# Fitting a minibinder to an IclR-type domain

How does a small helical protein grip a surface where greasy side chains lie among charged and polar ones? It has to cover the hydrophobic groups without stranding the polar ones away from water or a partner. Our target is an HTH iclR-type domain-containing protein from Burkholderiales.

Target sequence: MADEKAQSEPTGEIDPAIVDVLLVLGQAGIEAAGGPWSLARIAKRAQLPMSVLRRVLTQLESAGLAEVSIEENGRGHASLTPEGAALAAQWFSDPA

Starting minibinder, 91 residues: SSLKDFIKFIKSIIKYLLENGVGDEKEKRAIKKLVDEVIERLKELKEELEKNPEKKRQVRLTLKLFKIVLENAGMEKEVDKVKKAIKEIIN

In silico complex, binder last:
Amino acid sequence: MADEKAQSEPTGEIDPAIVDVLLVLGQAGIEAAGGPWSLARIAKRAQLPMSVLRRVLTQLESAGLAEVSIEENGRGHASLTPEGAALAAQWFSDPA
Amino acid sequence: SSLKDFIKFIKSIIKYLLENGVGDEKEKRAIKKLVDEVIERLKELKEELEKNPEKKRQVRLTLKLFKIVLENAGMEKEVDKVKKAIKEIIN
Repeated sequence: MADEKAQSEPTGEIDPAIVDVLLVLGQAGIEAAGGPWSLARIAKRAQLPMSVLRRVLTQLESAGLAEVSIEENGRGHASLTPEGAALAAQWFSDPA
Repeated sequence: SSLKDFIKFIKSIIKYLLENGVGDEKEKRAIKKLVDEVIERLKELKEELEKNPEKKRQVRLTLKLFKIVLENAGMEKEVDKVKKAIKEIIN
């Protein structure tokens, strides 16, 4: 029986992790008296698995919206770029 | 203003996708048409955007988020269309 790990079932929902990470990074920027937040702290605050956070951060970084530094031991930090901060402000401000 | 309405239009598509996903083939086809409409309206508004740098920035940022949401939805051809439109029309 050849049973591959097929996760081909269409999801009726898209993971909102992008918006959750934007919110958390925006909050981190406001609270950044001690410097940029670690990936572990971001993942905990966003309530996301690290694998999901890393995927989202790659997407944001590729779009010029976040900066991510990852050290050889796997530790890392992330913050919004000026464009990412502007997007977060635009998205979470009053719709009017 | 037409630029404000355009930004709202894009945001509504993004919110729909975040809340509902892509759905079946009929809904996927509708989303593909909406992406084409966004690009067509962007072309029509190009000169107006050049006159309004603030709105141009807002449109660019909204399109960057749109691209990411489409990527997460697995709509790779539409991602390429939006990426090209950002580069060629918005800069």

All the structures and binding outcomes here are computed, not measured. Each variant is made from the incumbent, the best design so far, and its mutations carry forward only if it takes that place. Residues belong to the binder unless labelled as the target's.

## T62→M/L65→F

We begin in helix 3 with T62→M/L65→F, which is predicted to be neutral. Methionine trades threonine's hydrogen bond to target Q90 for packing against target Q90 and W91. Phenylalanine meets the same target residues as leucine: I18, L87 and W91. The starting design stays.

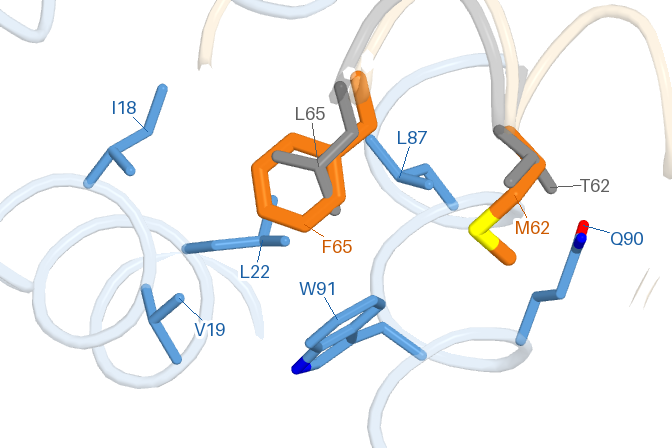
T62→M/L65→F, with old side chains gray, new ones orange, and target residues including I18, L87, Q90 and W91 blue. These views use one predicted model apiece and draw its polar contacts as dashes; a bond that most other predictions lack is treated as absent in the text.

## N52→D/L61→A

N52→D/L61→A ranks far better and becomes the incumbent. Loop position 52 has no lasting target contact in either form. In helix 3, alanine keeps leucine's contacts with target E83 and L87 but releases target A86. R57 now reaches that residue, and R60 meets target E83. A smaller side chain may let the helix settle, though the two mutations are not separated.

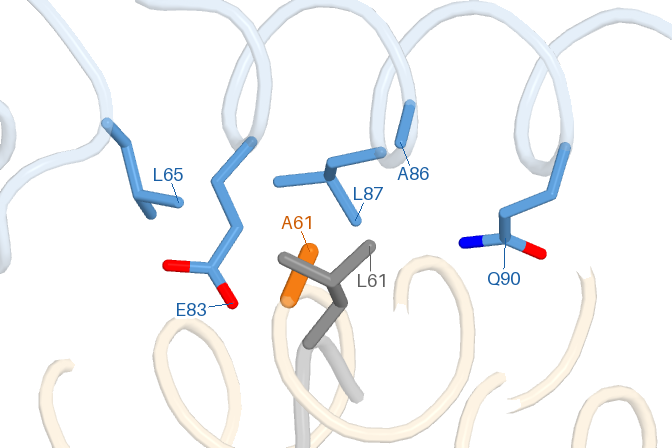
L61→A beside target E83, A86 and L87.

## R57→Y/K64→R

The helix 3 pair R57→Y/K64→R comes out far behind in the prediction. Tyrosine extends from target A86 to target P82 and E83, hydrogen bonding to the latter's backbone. R64 preserves lysine's salt bridge with target E83 and adds target A63. These richer contacts do not explain the drop.

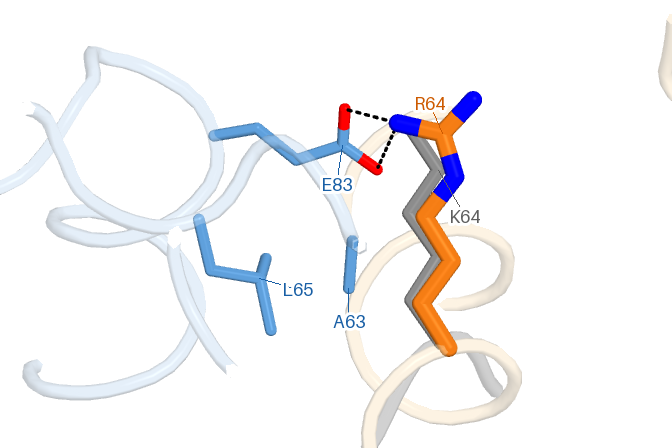
K64→R with target A63, L65 and E83.

## K15→A/L18→M

With K15→A/L18→M in helix 1, the modelled interaction gets weaker. Alanine loses lysine's contact with target W91, and position 18 shifts from target I14 and I18 to target D15 and V19. Lysine's long carbon chain can cover an aromatic ring, so either mutation could be costing hydrophobic packing.

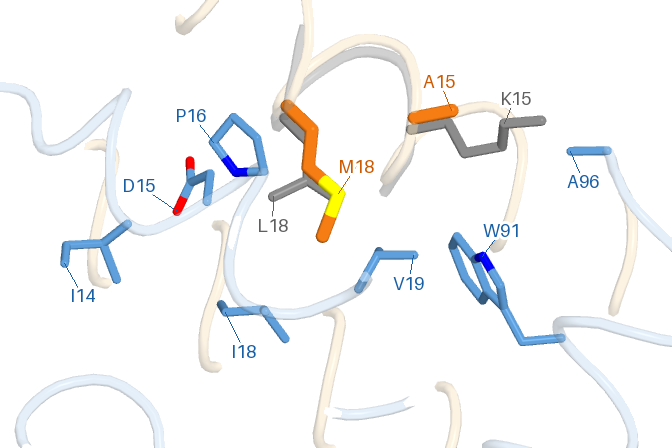
K15→A/L18→M near target I14, D15, I18, V19 and W91.

## A61→V/L65→I

A61→V/L65→I ranks far worse. In the incumbent, A61 touches target E83 and L87, while L65 lies against target I18, L87 and W91. The variant cannot be placed reliably on the target. Both replacements branch close to the backbone, which may suit this stretch of helix 3 poorly.

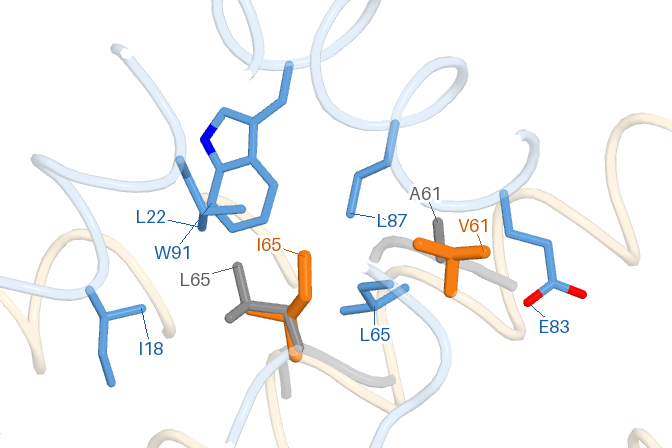
A61→V/L65→I with target I18, E83, L87 and W91.

## K15→E/I68→S

K15→E/I68→S is predicted to be strongly deleterious. Beforehand, K15 rests on target W91, and I68 in helix 3 sits among target I18, Q59, L60 and A63. Afterwards, no dependable bound arrangement emerges. Reversing a charge or making a hydrophobic contact small and polar could each be responsible.

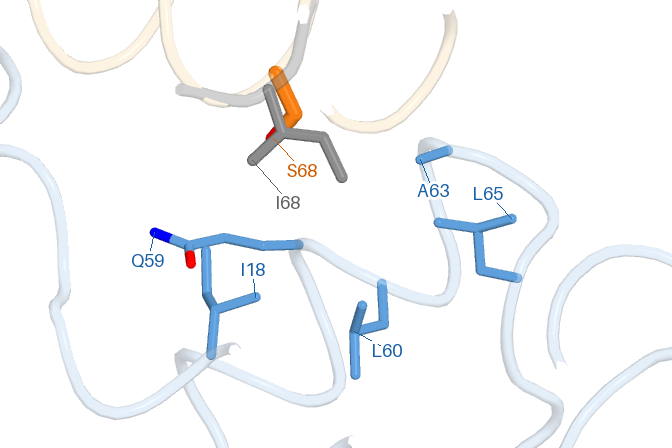
I68→S among target I18, Q59, L60 and A63.

## L18→V/I68→A

For L18→V/I68→A, the modelled interaction gets much weaker. Both original side chains touch target I18, and L18 also reaches target I14. The shortened version has no trustworthy position on the target. Since both replacements remain nonpolar, lost reach is a plausible cause.

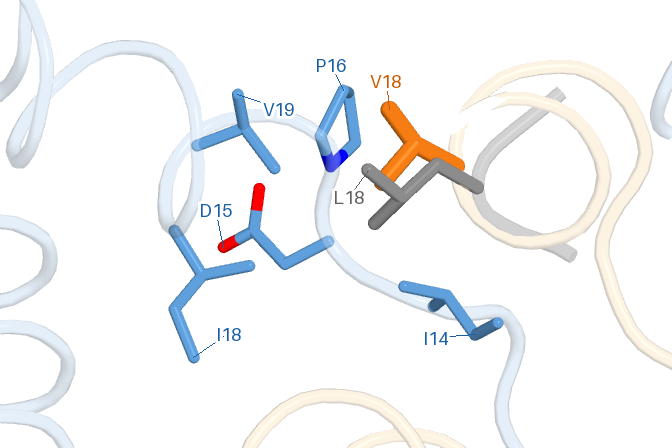
L18→V near target I14, I18 and V19.

## R60→Q/A61→L

Back in helix 3, R60→Q/A61→L is computed to be highly unfavorable. Glutamine forfeits arginine's salt bridge to target E83. Leucine regains target A86, while R57 loses it and I68 leaves target L60. This fits the idea that bulk at 61 displaces the helix, although the missing charge may matter too.

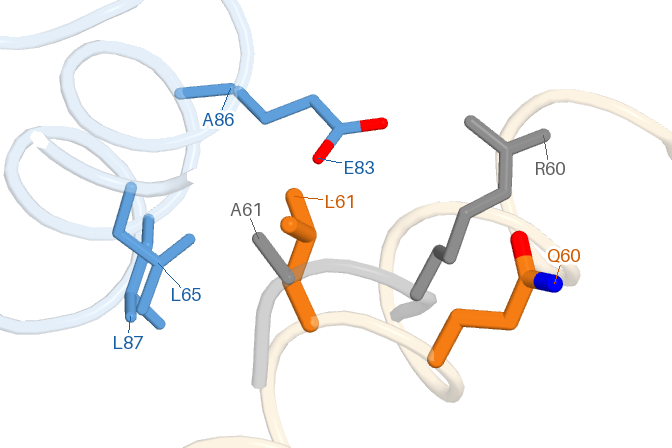
R60→Q/A61→L beside target E83, A86 and L87.

## V22→L/L65→G

V22→L/L65→G falls far behind in the prediction. V22, in a loop, has no persistent target contact, whereas glycine removes the side chain that meets target I18, L87 and W91. The variant's placement is uncertain. Glycine probably leaves a cavity and loosens the helix, though we cannot exclude a loop effect.

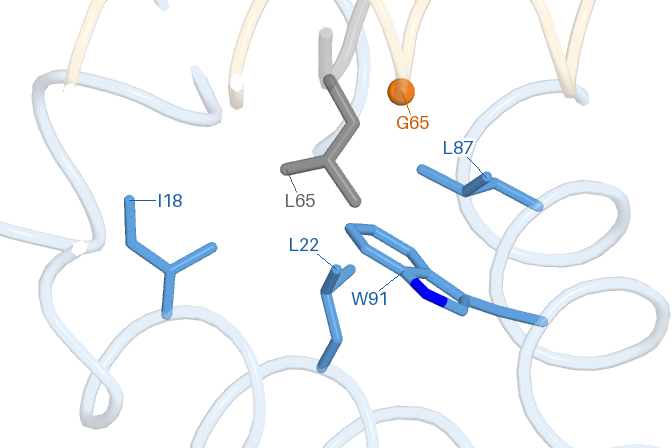
L65→G facing target I18, L87 and W91.

## T62→M/L65→F

Applied to the present incumbent, T62→M/L65→F ranks better and is carried forward. Methionine again gives up the hydrogen bond to target Q90, but now touches target L87 as well as Q90 and W91. F65 retains leucine's partners, and L18 gains target W91.

Notice that this pair is neutral in the starting design. The only sequence difference is N52→D/L61→A, so perhaps the smaller residue at 61 lets its larger neighbors fit.

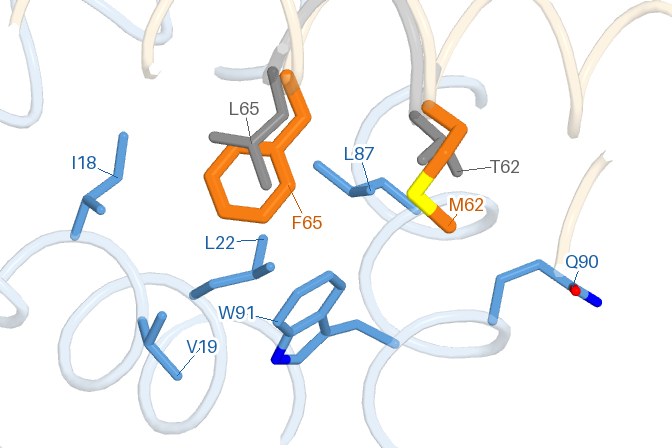
T62→M/L65→F against target I18, L87, Q90 and W91.

## G21→V/K64→H

G21→V/K64→H is computed to be unfavorable. In the loop, glycine only grazes target I14, while valine contacts target T11. Histidine keeps lysine's hydrogen bond to the backbone of target A63 but loses the salt bridge with target E83. Although R57 picks up such a bridge, short, mostly neutral histidine may be an inadequate substitute.

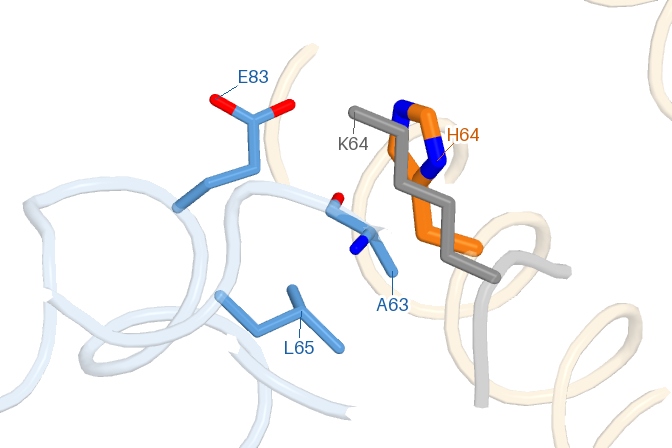
K64→H beside target A63, L65 and E83.

## M62→E/K64→L

M62→E/K64→L makes the modelled interaction much weaker. Glutamate hydrogen bonds to target W91 but abandons methionine's packing with target L87 and W91. Leucine still touches target L65 and E83, yet can form neither lysine's salt bridge nor its hydrogen bond. The pair seems to put charge in a greasy spot while removing it from a polar one.

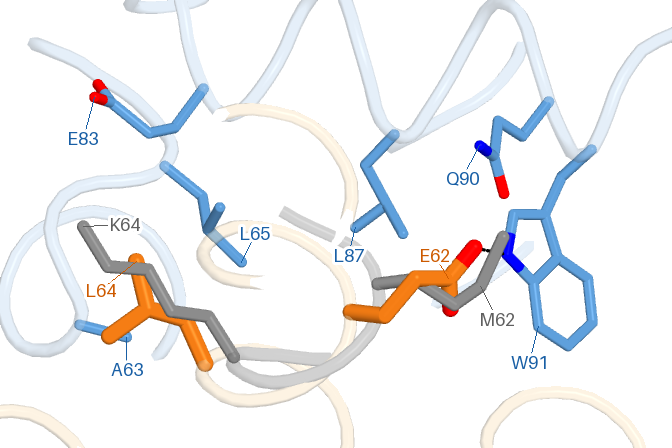
M62→E/K64→L with target A63, E83, L87 and W91.

## I7→F/I68→E

I7→F/I68→E ranks far worse. In helix 1, phenylalanine turns a glancing contact with target Q90 into a fuller one. E68, however, merely brushes target Q59, S62 and A63, losing isoleucine's hold on target I18 and L60. The cost of burying a carboxylate is a likely contributor.

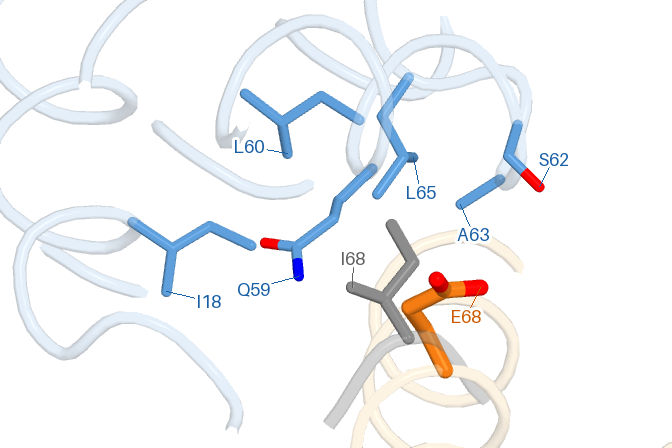
I68→E near target I18, Q59, L60, S62 and A63.

## A61→I/M62→T

The prediction puts A61→I/M62→T far behind. Isoleucine adds contact with target A86, while R57 and R60 stop packing against target E83. Threonine recovers its hydrogen bond to target Q90 at the expense of methionine's broader packing. Crowding at 61 and lost coverage at 62 could both contribute.

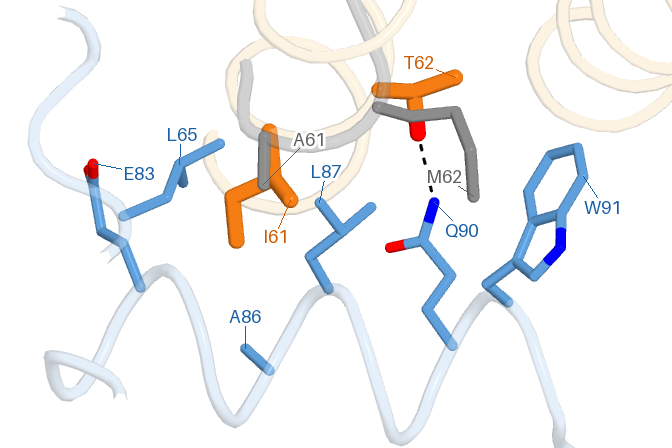
A61→I/M62→T beside target E83, A86, L87, Q90 and W91.

## K8→L/R57→M

K8→L/R57→M is predicted to be beneficial, giving us a new incumbent. Position 8, in helix 1, makes no sustained target contact either way. M57 keeps arginine's contact with target E83 but not A86, and K11 gains a hydrogen bond to the backbone of target S93. These modest shifts do not clearly explain the gain.

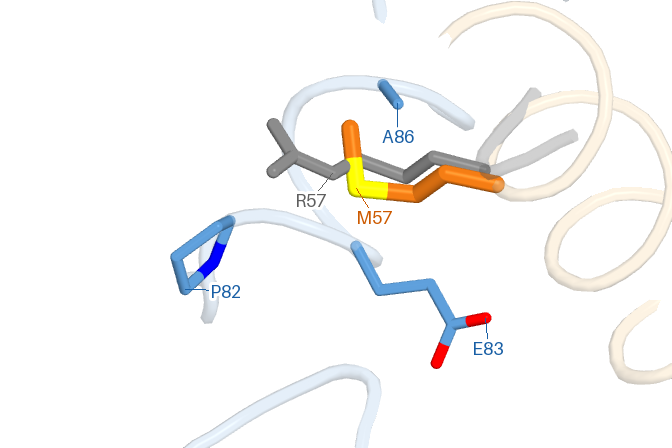
R57→M near target P82, E83 and A86.

## L17→F/V69→L

L17→F/V69→L comes out behind in the prediction. In helix 1, phenylalanine settles against target I14, which leucine only skims. In helix 3, valine's packing on that same residue gives way to faint contacts with target I14 and I18. The enlarged side chains may be competing for room.

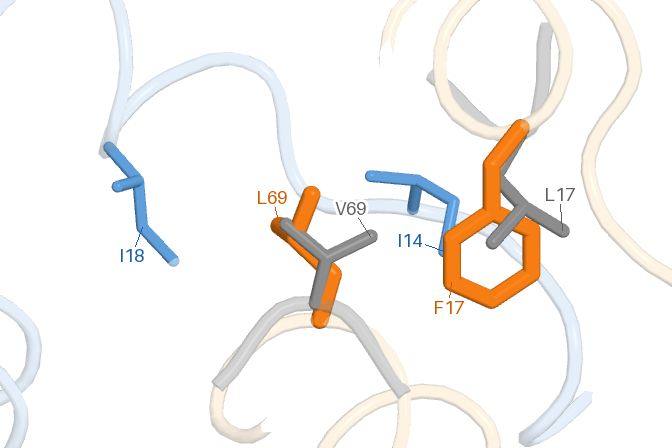
L17→F/V69→L around target I14 and I18.

## E19→K/Q58→K

E19→K/Q58→K ranks about the same, so the incumbent stays. Position 19, in helix 1, has no stable target contact with either charge. In helix 3, K58 lies against target Q90 as glutamine does. It adds a hydrogen bond there through its backbone, without evident benefit.

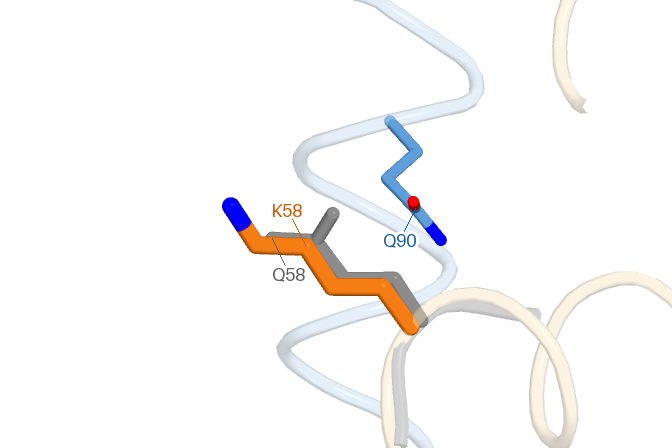
Q58→K beside target Q90.

## V22→A/A73→G

V22→A/A73→G leaves the modelled interaction essentially unchanged and is not kept. Loop residue 22 goes from brushing target T11 and G12 to a hydrogen bond between its backbone and that of target G12. In helix 3, glycine loses most of alanine's contact with target I14. The effects may cancel, or both may be small.

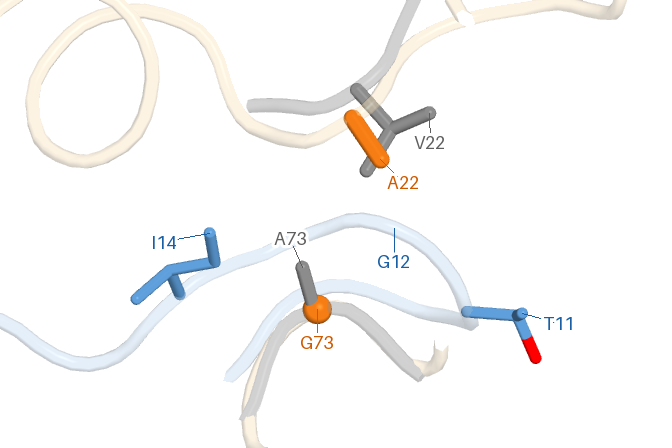
V22→A/A73→G near target T11, G12 and I14.

## Q58→E/N72→D

Q58→E/N72→D, in helix 3, is predicted to be neutral, and the incumbent remains. Each acid preserves its amide's contact: E58 rests on target Q90, and D72 hydrogen bonds to target Q59, while also gaining target I14. Similar shapes probably explain the tolerance.

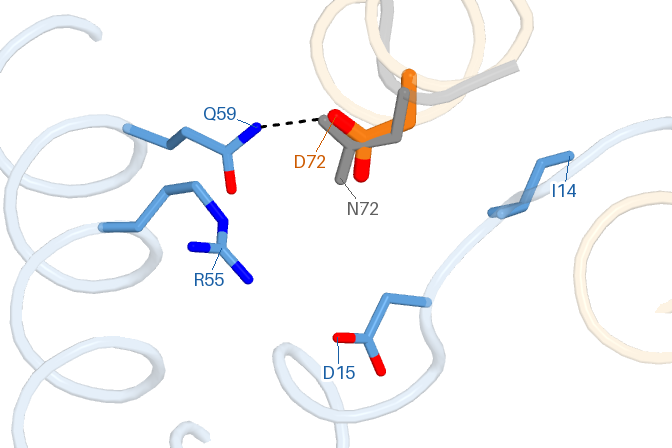
N72→D with target I14, R55 and Q59.

## What this target wants

The best design carries K8→L/N52→D/R57→M/L61→A/T62→M/L65→F. It ranks far better than the start, and its interface is confidently predicted.

Final sequence: SSLKDFILFIKSIIKYLLENGVGDEKEKRAIKKLVDEVIERLKELKEELEKDPEKKMQVRAMLKFFKIVLENAGMEKEVDKVKKAIKEIIN

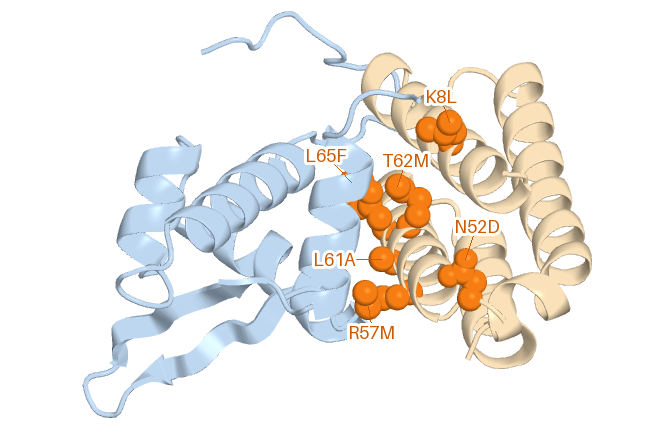
The final complex, with the target pale blue, the binder pale orange and side chains that differ from the start as orange spheres.

Because mutations come in pairs, our lessons about single positions are inferences. The predictions favor a hydrophobic face on helix 3: M62 and F65 against target L87 and W91, and I68 against target I18 and L60. Beside them, they favor a small alanine at 61. Helix 1 completes the cover of target W91 with K11, I14, K15 and L18, while K11 hydrogen bonds to the nearby target backbone.

Around that core, the predictions favor long, positive side chains at 60 and 64 for target E83, with lysine the best of those tried at 64. Positions 58 and 72 tolerate the polar replacements tried.

They disfavor variants that enlarge 61, shrink or charge 68, put glycine or isoleucine at 65, or remove the salt bridges. Extra contacts alone guarantee nothing, and a neutral pair of mutations can deserve another look once its neighbors change.